# Minibinder replacements along the strands of a bacterial glycosyl transferase

The binder covered two exposed strand edges, and the helices beside them, on a bacterial glycosyl transferase 2 family protein. All structures and effects described here were predicted, with no input from measured binding.

Target sequence: MNQPFFSIVIPTYNRPDRLKNCLQSISNLDYPRDRFEVIIIDDGSSMSLEPIVTPFHQQIEITFITQANAGPASARNTGAAKARGKFIVFTDDDCQPKPNWLNSLETQFTRTPKSLLGGKTLNRSERIICIQPPVNY

Starting 66-residue binder: SYYTLVYDKDGGIMIVIEDLELELNVYFDKKKKEYILEIKDEKGTNDYAVSKKQADAVQKYIDENQ

Folding the sequences together gives this model.
Amino acid sequence: MNQPFFSIVIPTYNRPDRLKNCLQSISNLDYPRDRFEVIIIDDGSSMSLEPIVTPFHQQIEITFITQANAGPASARNTGAAKARGKFIVFTDDDCQPKPNWLNSLETQFTRTPKSLLGGKTLNRSERIICIQPPVNY
Amino acid sequence: SYYTLVYDKDGGIMIVIEDLELELNVYFDKKKKEYILEIKDEKGTNDYAVSKKQADAVQKYIDENQ
Repeated sequence: MNQPFFSIVIPTYNRPDRLKNCLQSISNLDYPRDRFEVIIIDDGSSMSLEPIVTPFHQQIEITFITQANAGPASARNTGAAKARGKFIVFTDDDCQPKPNWLNSLETQFTRTPKSLLGGKTLNRSERIICIQPPVNY
Repeated sequence: SYYTLVYDKDGGIMIVIEDLELELNVYFDKKKKEYILEIKDEKGTNDYAVSKKQADAVQKYIDENQ
């Protein structure tokens, strides 16, 4: 099985319309479908969110997880534990990314070589902070 | 004005920032027994679980840059 390049982790709580709009934008990404997965964590919404998510399964590889309400940090941890991607991307359920979003992220990672420590500033409108623990390449 | 947080598989943390200021903090949550990265911007604070290695690296970044 190929490892996806990105795992998009999306916590959500009581916001079915926001989640639907977010997933519609993700379904319109121009990034290859076999290079990313989506992990949605329902943090104990008062209604079922499965009807919102189910139509997107044919377009996107989605893992949908429900948990008792424990806050967005807990939901992010749950999603990160399930993520299989080389990179884990955290975003909120009100995000509406442009079609080139993941392409742009991948490009920025190849332009910013891994360093031993510290962040790097690319330009005044964009900045990347890269924090690398000591690792074996 | 937003940021995107990305973990890489090898434990690196990348924060891609679009025209805003961030304040970083790390601490150990004794109840959950996990290290927490806080990212504060003008809209509030978000919490992310991190490994001890990541927390130590973030603390070093904070000490050198904040």

The binder's first strand paired with target K86–F90, and its second with target R127–I131. Its fifth strand met target R76 and N77, while its helix lay over target I131 and P133. Each mutant was compared with the parent sequence, the best design up to that point.

## The helix and the loop after the second strand

The first mutant was Y61E, in the binder's helix, where the tyrosine packed against target G118, I129 and I131. Swapping in glutamate left a weaker predicted binder. E61 reached only I131, and its charge probably suited this nonpolar patch less well than the ring.

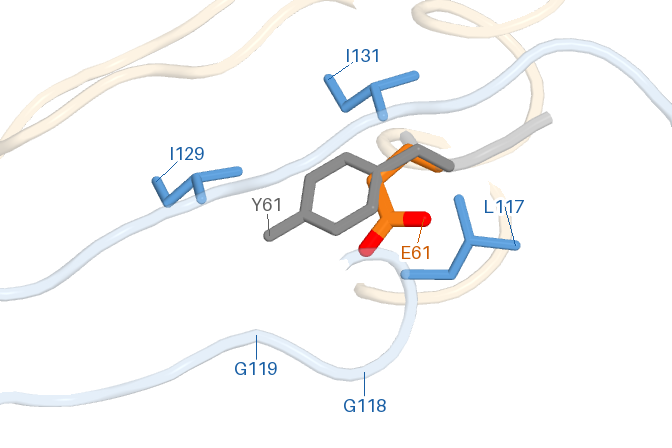
Y61E near target G118, I129 and I131, with the old side chain gray, the new one orange and target residues blue. Each close-up shows one of several predicted models, with close polar atoms joined by dashes; some don't hold up in repeat predictions, and the text doesn't count them.

D19H replaced a loop aspartate that grazed target S125. It greatly weakened predicted binding. The mutant had no reliable docked position, and the small original contact did not explain so large an effect.

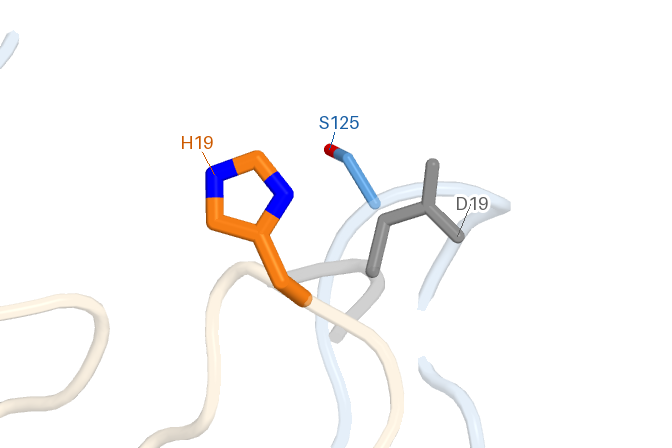
D19H beside target S125.

E21Y changed a glutamate in the same loop that formed a salt bridge with target R127. It made predicted binding much weaker, again without a trustworthy pose. A neutral ring cannot supply that charge pairing, which may have been the cause.

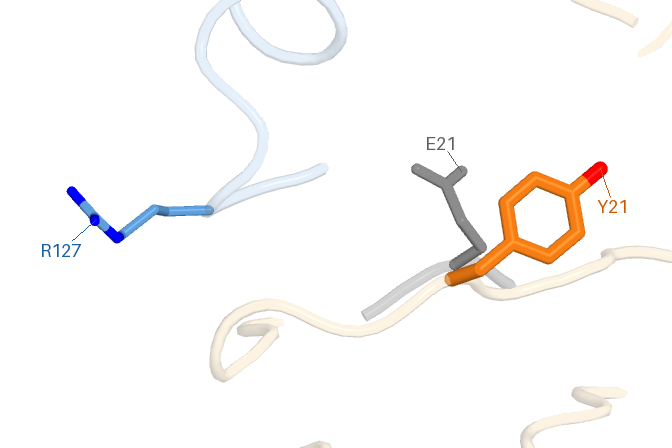
E21Y beside target R127.

## The second and fifth strands

In E18D/A49V, the second-strand glutamate sat near the like charge of target E126, and the fifth-strand alanine packed on target N77 and made a backbone hydrogen bond to it. Swapping in the pair gave a stronger predicted binder, which became the parent sequence. D18 only brushed target S125, V49 packed on target A73 and N77, and binder D8 gained a hydrogen bond to target Q132. Less repulsion or fuller packing could have been responsible.

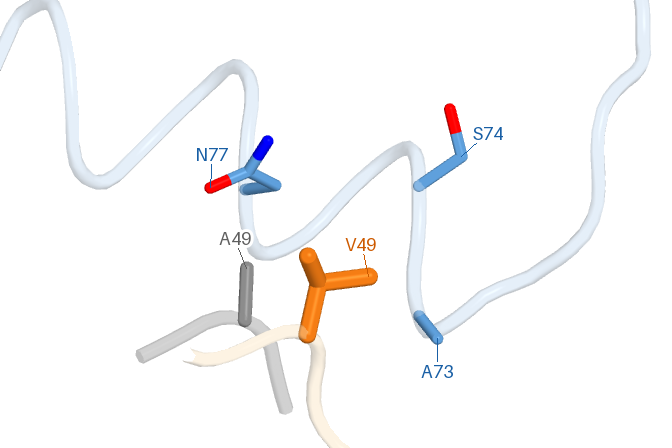
A49V with target A73, S74 and N77.

G11M/G12K/D56Y altered second-strand glycines lying loosely against the target's I131–P133 stretch, and a helix aspartate that skimmed target Y137. The set sharply weakened modelled binding. K12 packed on target F109 and C130 and hydrogen-bonded to the F109 backbone, while M11 made little contact and Y56 nothing lasting. Binder K9 lost its backbone pairing with target K86, suggesting that the added bulk distorted the neighboring turn.

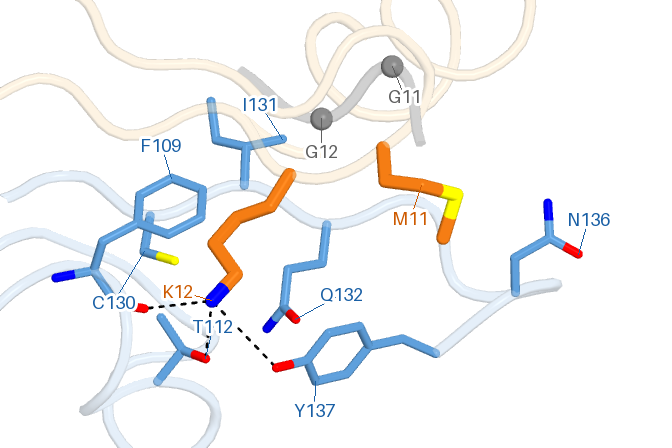
G12K and G11M near target F109, C130 and I131.

G12F/V58R combined one of those glycines with a helix valine that rested on target I131. It made predicted binding far weaker, and no dependable pose emerged. Crowding at position 12 or a charge against I131 were both plausible causes.

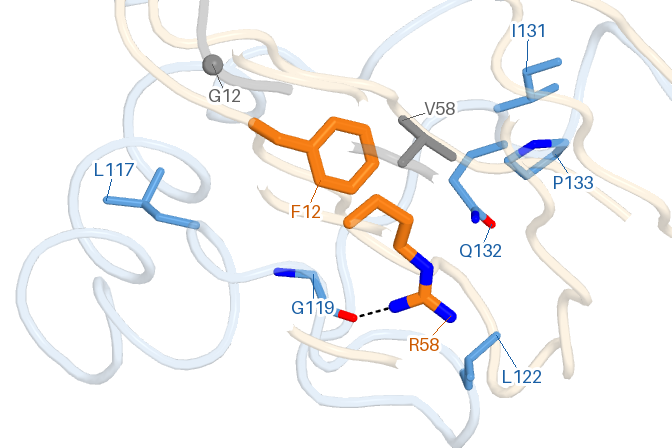
G12F and V58R near target I131, Q132 and P133.

## The hairpin and the adjoining helix

K9R/I15V/I17Y involved the turn between the first two strands, where K9 paired with target K86, and second-strand isoleucines paired with target I129 and R127. Swapping these in left a weaker binder in the prediction. The second strand stayed paired, and Y17 added packing on target I128. R9, however, traded K86 for hydrogen bonds to the target backbone at A80 and A83, perhaps loosening the turn.

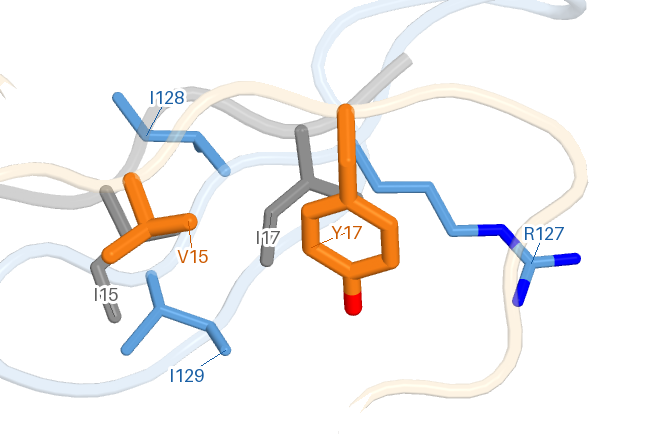
I17Y and I15V along target R127, I128 and I129.

K9R/V58I/Y61L changed the same lysine along with both helix residues that packed on target I131. It weakened predicted binding considerably. Here R9 kept the K86 pairing and I58 still met I131, but L61 no longer reached target I129. Thinner coverage of that patch may have contributed.

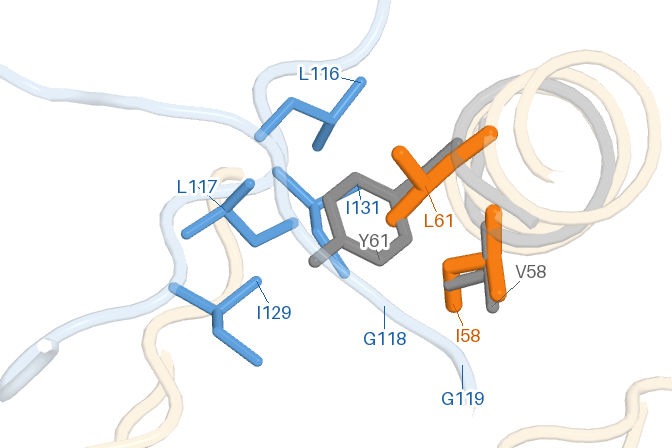
Y61L and V58I near target G118, I129 and I131.

K9Q/D18E/Q54E replaced the lysine on target K86, the aspartate brushing target S125 and a helix glutamine at the edge of target P133. It made computed binding much weaker. Q9 stayed paired with K86 and added contacts with target A83, G85 and I88, while neither glutamate held a contact. Binder D8 lost its bond to target Q132, but the contacts offered no clear explanation.

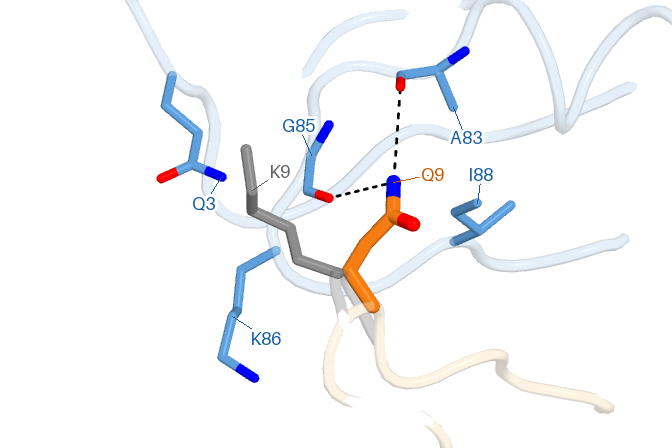
K9Q among target A83, G85, K86 and I88.

K53Y/Q54V/N65Q lay in the helix, where K53 packed on target Y137, and Q54 and N65 lightly touched target P133 and G118. Swapping in all three gave a far weaker predicted binder. Y53 met target I131, P133 and P134, V54 met I131, and Q65 had no stable partner. Binder Y61 lost I131, so the new packing may have displaced a more useful arrangement.

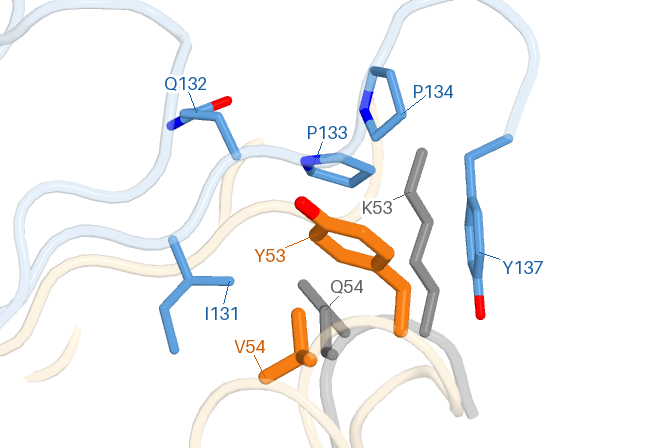
K53Y and Q54V near target I131, P133 and Y137, with the old binder superimposed on the new pose.

## The first strand and its surroundings

Y7L replaced a first-strand tyrosine that paired with the target backbone at I88 and packed on target F90. It improved predicted binding and was carried into the parent sequence. L7 kept both interactions. Nearby, binder D8 exchanged target Q132 for a salt bridge with target K86, and binder K9 gained a hydrogen bond to the target's A83 backbone. The smaller side chain probably let the strand settle more favorably.

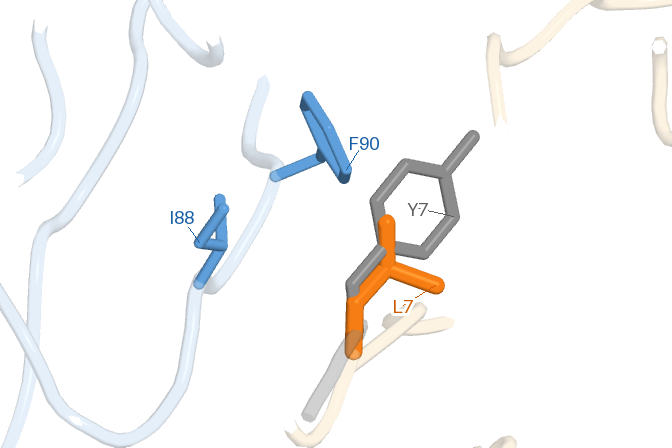
Y7L against target I88 and F90.

L22N/A57E changed a loop leucine with no persistent target contact and a helix alanine packed on target P133. It made modelled binding much weaker. N22 still had no partner, E57 shifted to target I131, and binder M14 and V16 lost some packing. A carboxylate may have fitted that nonpolar surface poorly, or the leucine may have supported the binder's fold.

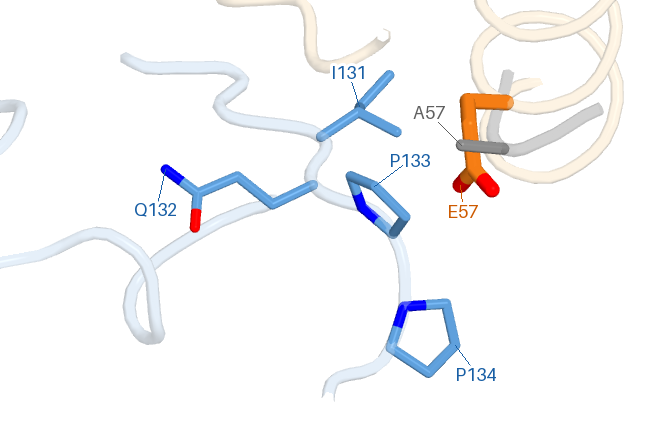
A57E near target I131 and P133.

In D8H/I13V, the aspartate bridged to target K86 and packed on target F87, while the second-strand isoleucine paired with and packed on target I131. Swapping in both left a weaker predicted binder. H8 packed on K86 and F87, and V13 kept only the backbone pairing. Binder D8 and D10 had both formed salt bridges with K86, and their loss was a likely cost.

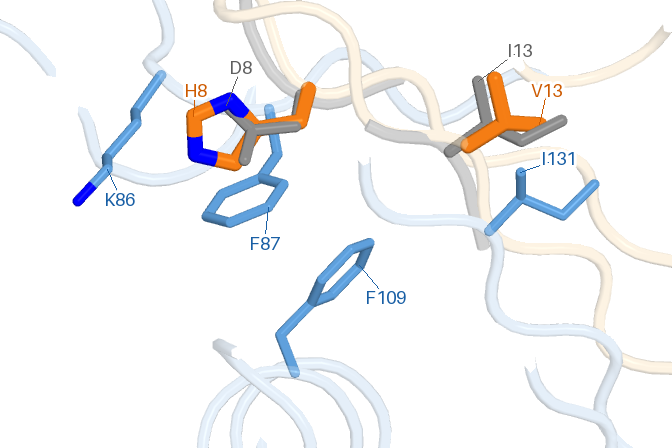
D8H and I13V with target K86, F87 and I131.

D8H/I13V/M14L repeated those replacements and added one at the second-strand methionine, which lay across target L105, Q108, F109, I128 and C130. This too weakened predicted binding relative to the parent sequence. L14 lost L105 and I128, and the K86 salt bridges were again absent. Leucine apparently did not make up for the other changes.

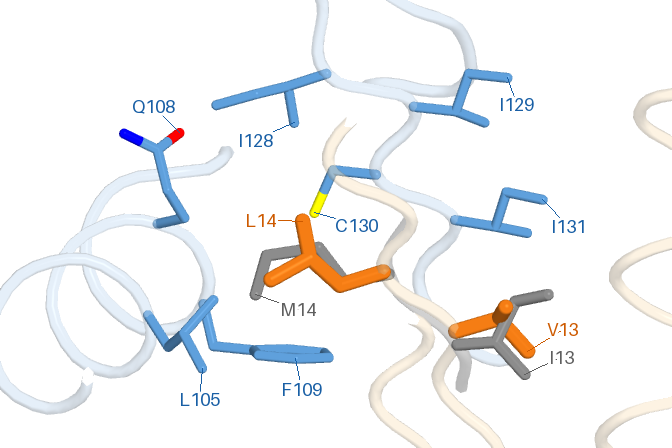
M14L and I13V near target Q108, F109, C130 and I131.

## Side chains around target I129 and I131

L7M/L24F/Y61N replaced the leucine on target F90, a third-strand leucine just reaching target I131, and the tyrosine over target G118, I129 and I131. It made predicted binding far weaker. M7 preserved the leucine's contacts and F24 met I129, but N61 retained only I131. The reduced helix packing and the renewed loss of the K86 salt bridges could both have mattered.

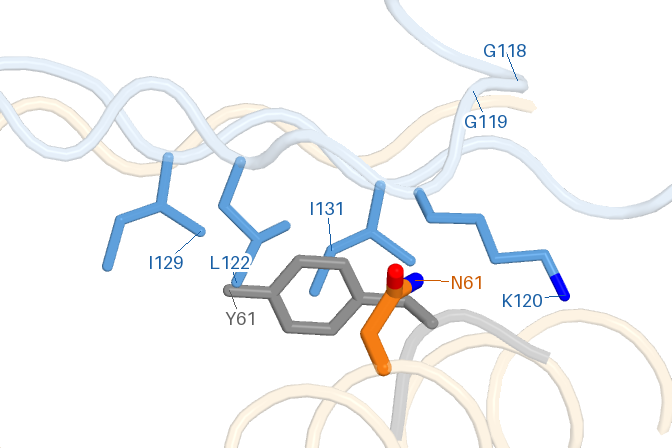
Y61N near target G118, I129 and I131.

L7V/I13V/Y61R changed the same F90 contact and helix tyrosine, plus the isoleucine paired with target I131. Swapping them in produced a much weaker modelled binder. Both valines maintained their predecessors' contacts. R61 kept I131 but left G118 and I129 for target S115 and L117, suggesting that arginine was a poor substitute for the ring.

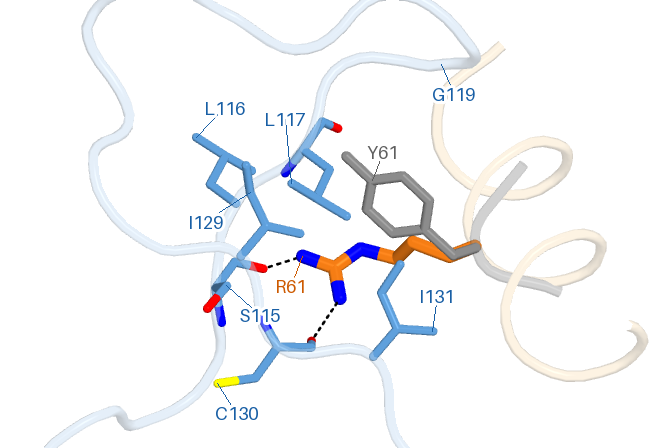
Y61R near target S115, L117 and I131.

E21D/N46H/Y61F took in the loop glutamate, by then only grazing target R127, a fifth-strand asparagine hydrogen-bonded to target R76, and Y61 on its nonpolar patch. It weakened predicted binding substantially. D21 stayed marginal, H46 nearly lost R76, and F61 kept target I129 and I131 while exchanging G118 for K120. The missing R76 bond or tyrosine hydroxyl may have mattered, though neither was tested alone.

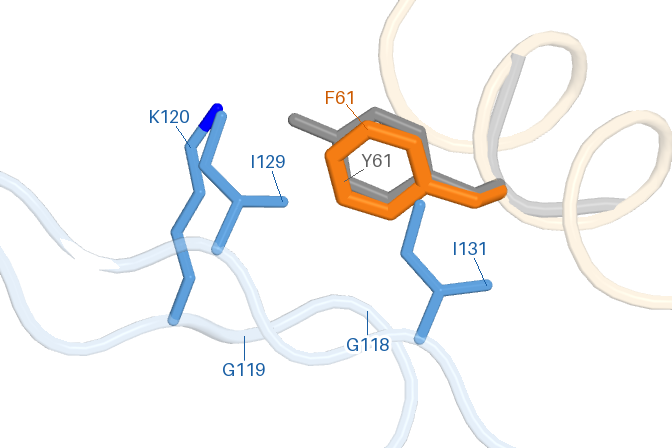
Y61F near target K120, I129 and I131.

I13V/M14W/D47L replaced the isoleucine on target I131, the methionine spanning target L105, Q108, F109, I128 and C130, and a fifth-strand aspartate with a backbone hydrogen bond to target R76. It made predicted binding stronger, and the mutant became the parent sequence. V13 kept its backbone pairing, L47 only skimmed target A73 and R76, and W14 covered the methionine's partners except L105. The broad indole plausibly filled that surface better, but its contribution was not isolated.

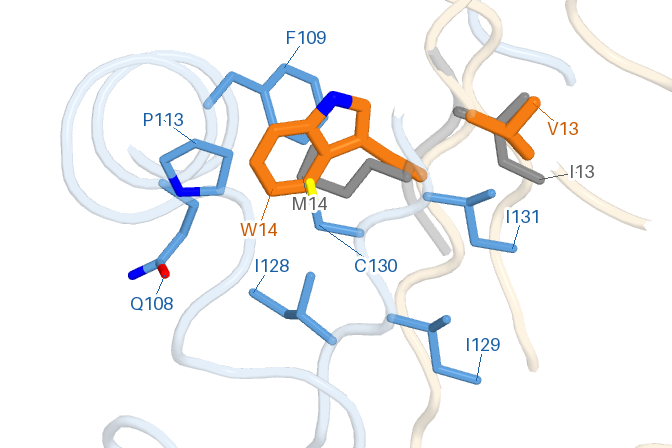
M14W and I13V with target Q108, F109, I128, C130 and I131.

## What the target surface favored

The best design carried Y7L/I13V/M14W/E18D/D47L/A49V. It was predicted to bind far better than the starting binder, with a confidently modelled interface.

Final sequence: SYYTLVLDKDGGVWIVIDDLELELNVYFDKKKKEYILEIKDEKGTNLYVVSKKQADAVQKYIDENQ

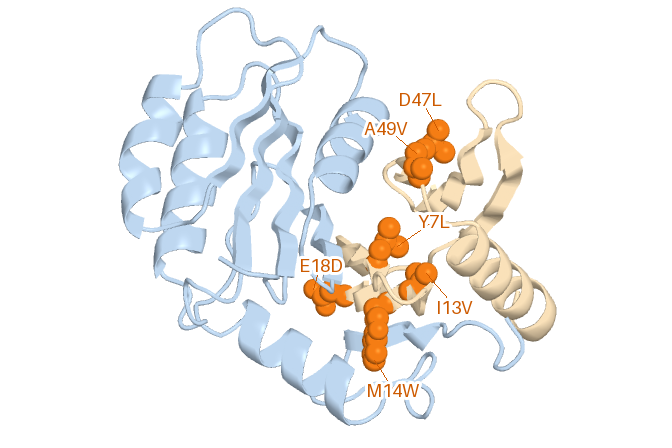
The final complex, with the target pale blue, the binder pale orange and side chains that differ from the start as orange spheres.

The predictions favored backbone pairing along both target edges, through binder positions 5, 7 and 9 on one side and 13, 15 and 17 on the other. Nonpolar side chains backed this up: V6 against target F87, V89 and F109, leucine over tyrosine at position 7 against target F90, and W14 across target F109, I128 and C130. Binder V49 met target N77, and A57, V58 and Y61 covered target P133, I131 and I129.

Around this core, the favored design placed acidic binder residues at 8 and 10 toward target K86 and at 21 toward target R127. It also retained binder D19 beside target S125 and N46 on target R76.

The predictions argued against D19H, E21Y and Y61E individually. More tentatively, since these came in combinations, they disfavored bulk at binder G12, other replacements of K9 or Y61, loss of the D8 charge, and charged side chains facing target I131.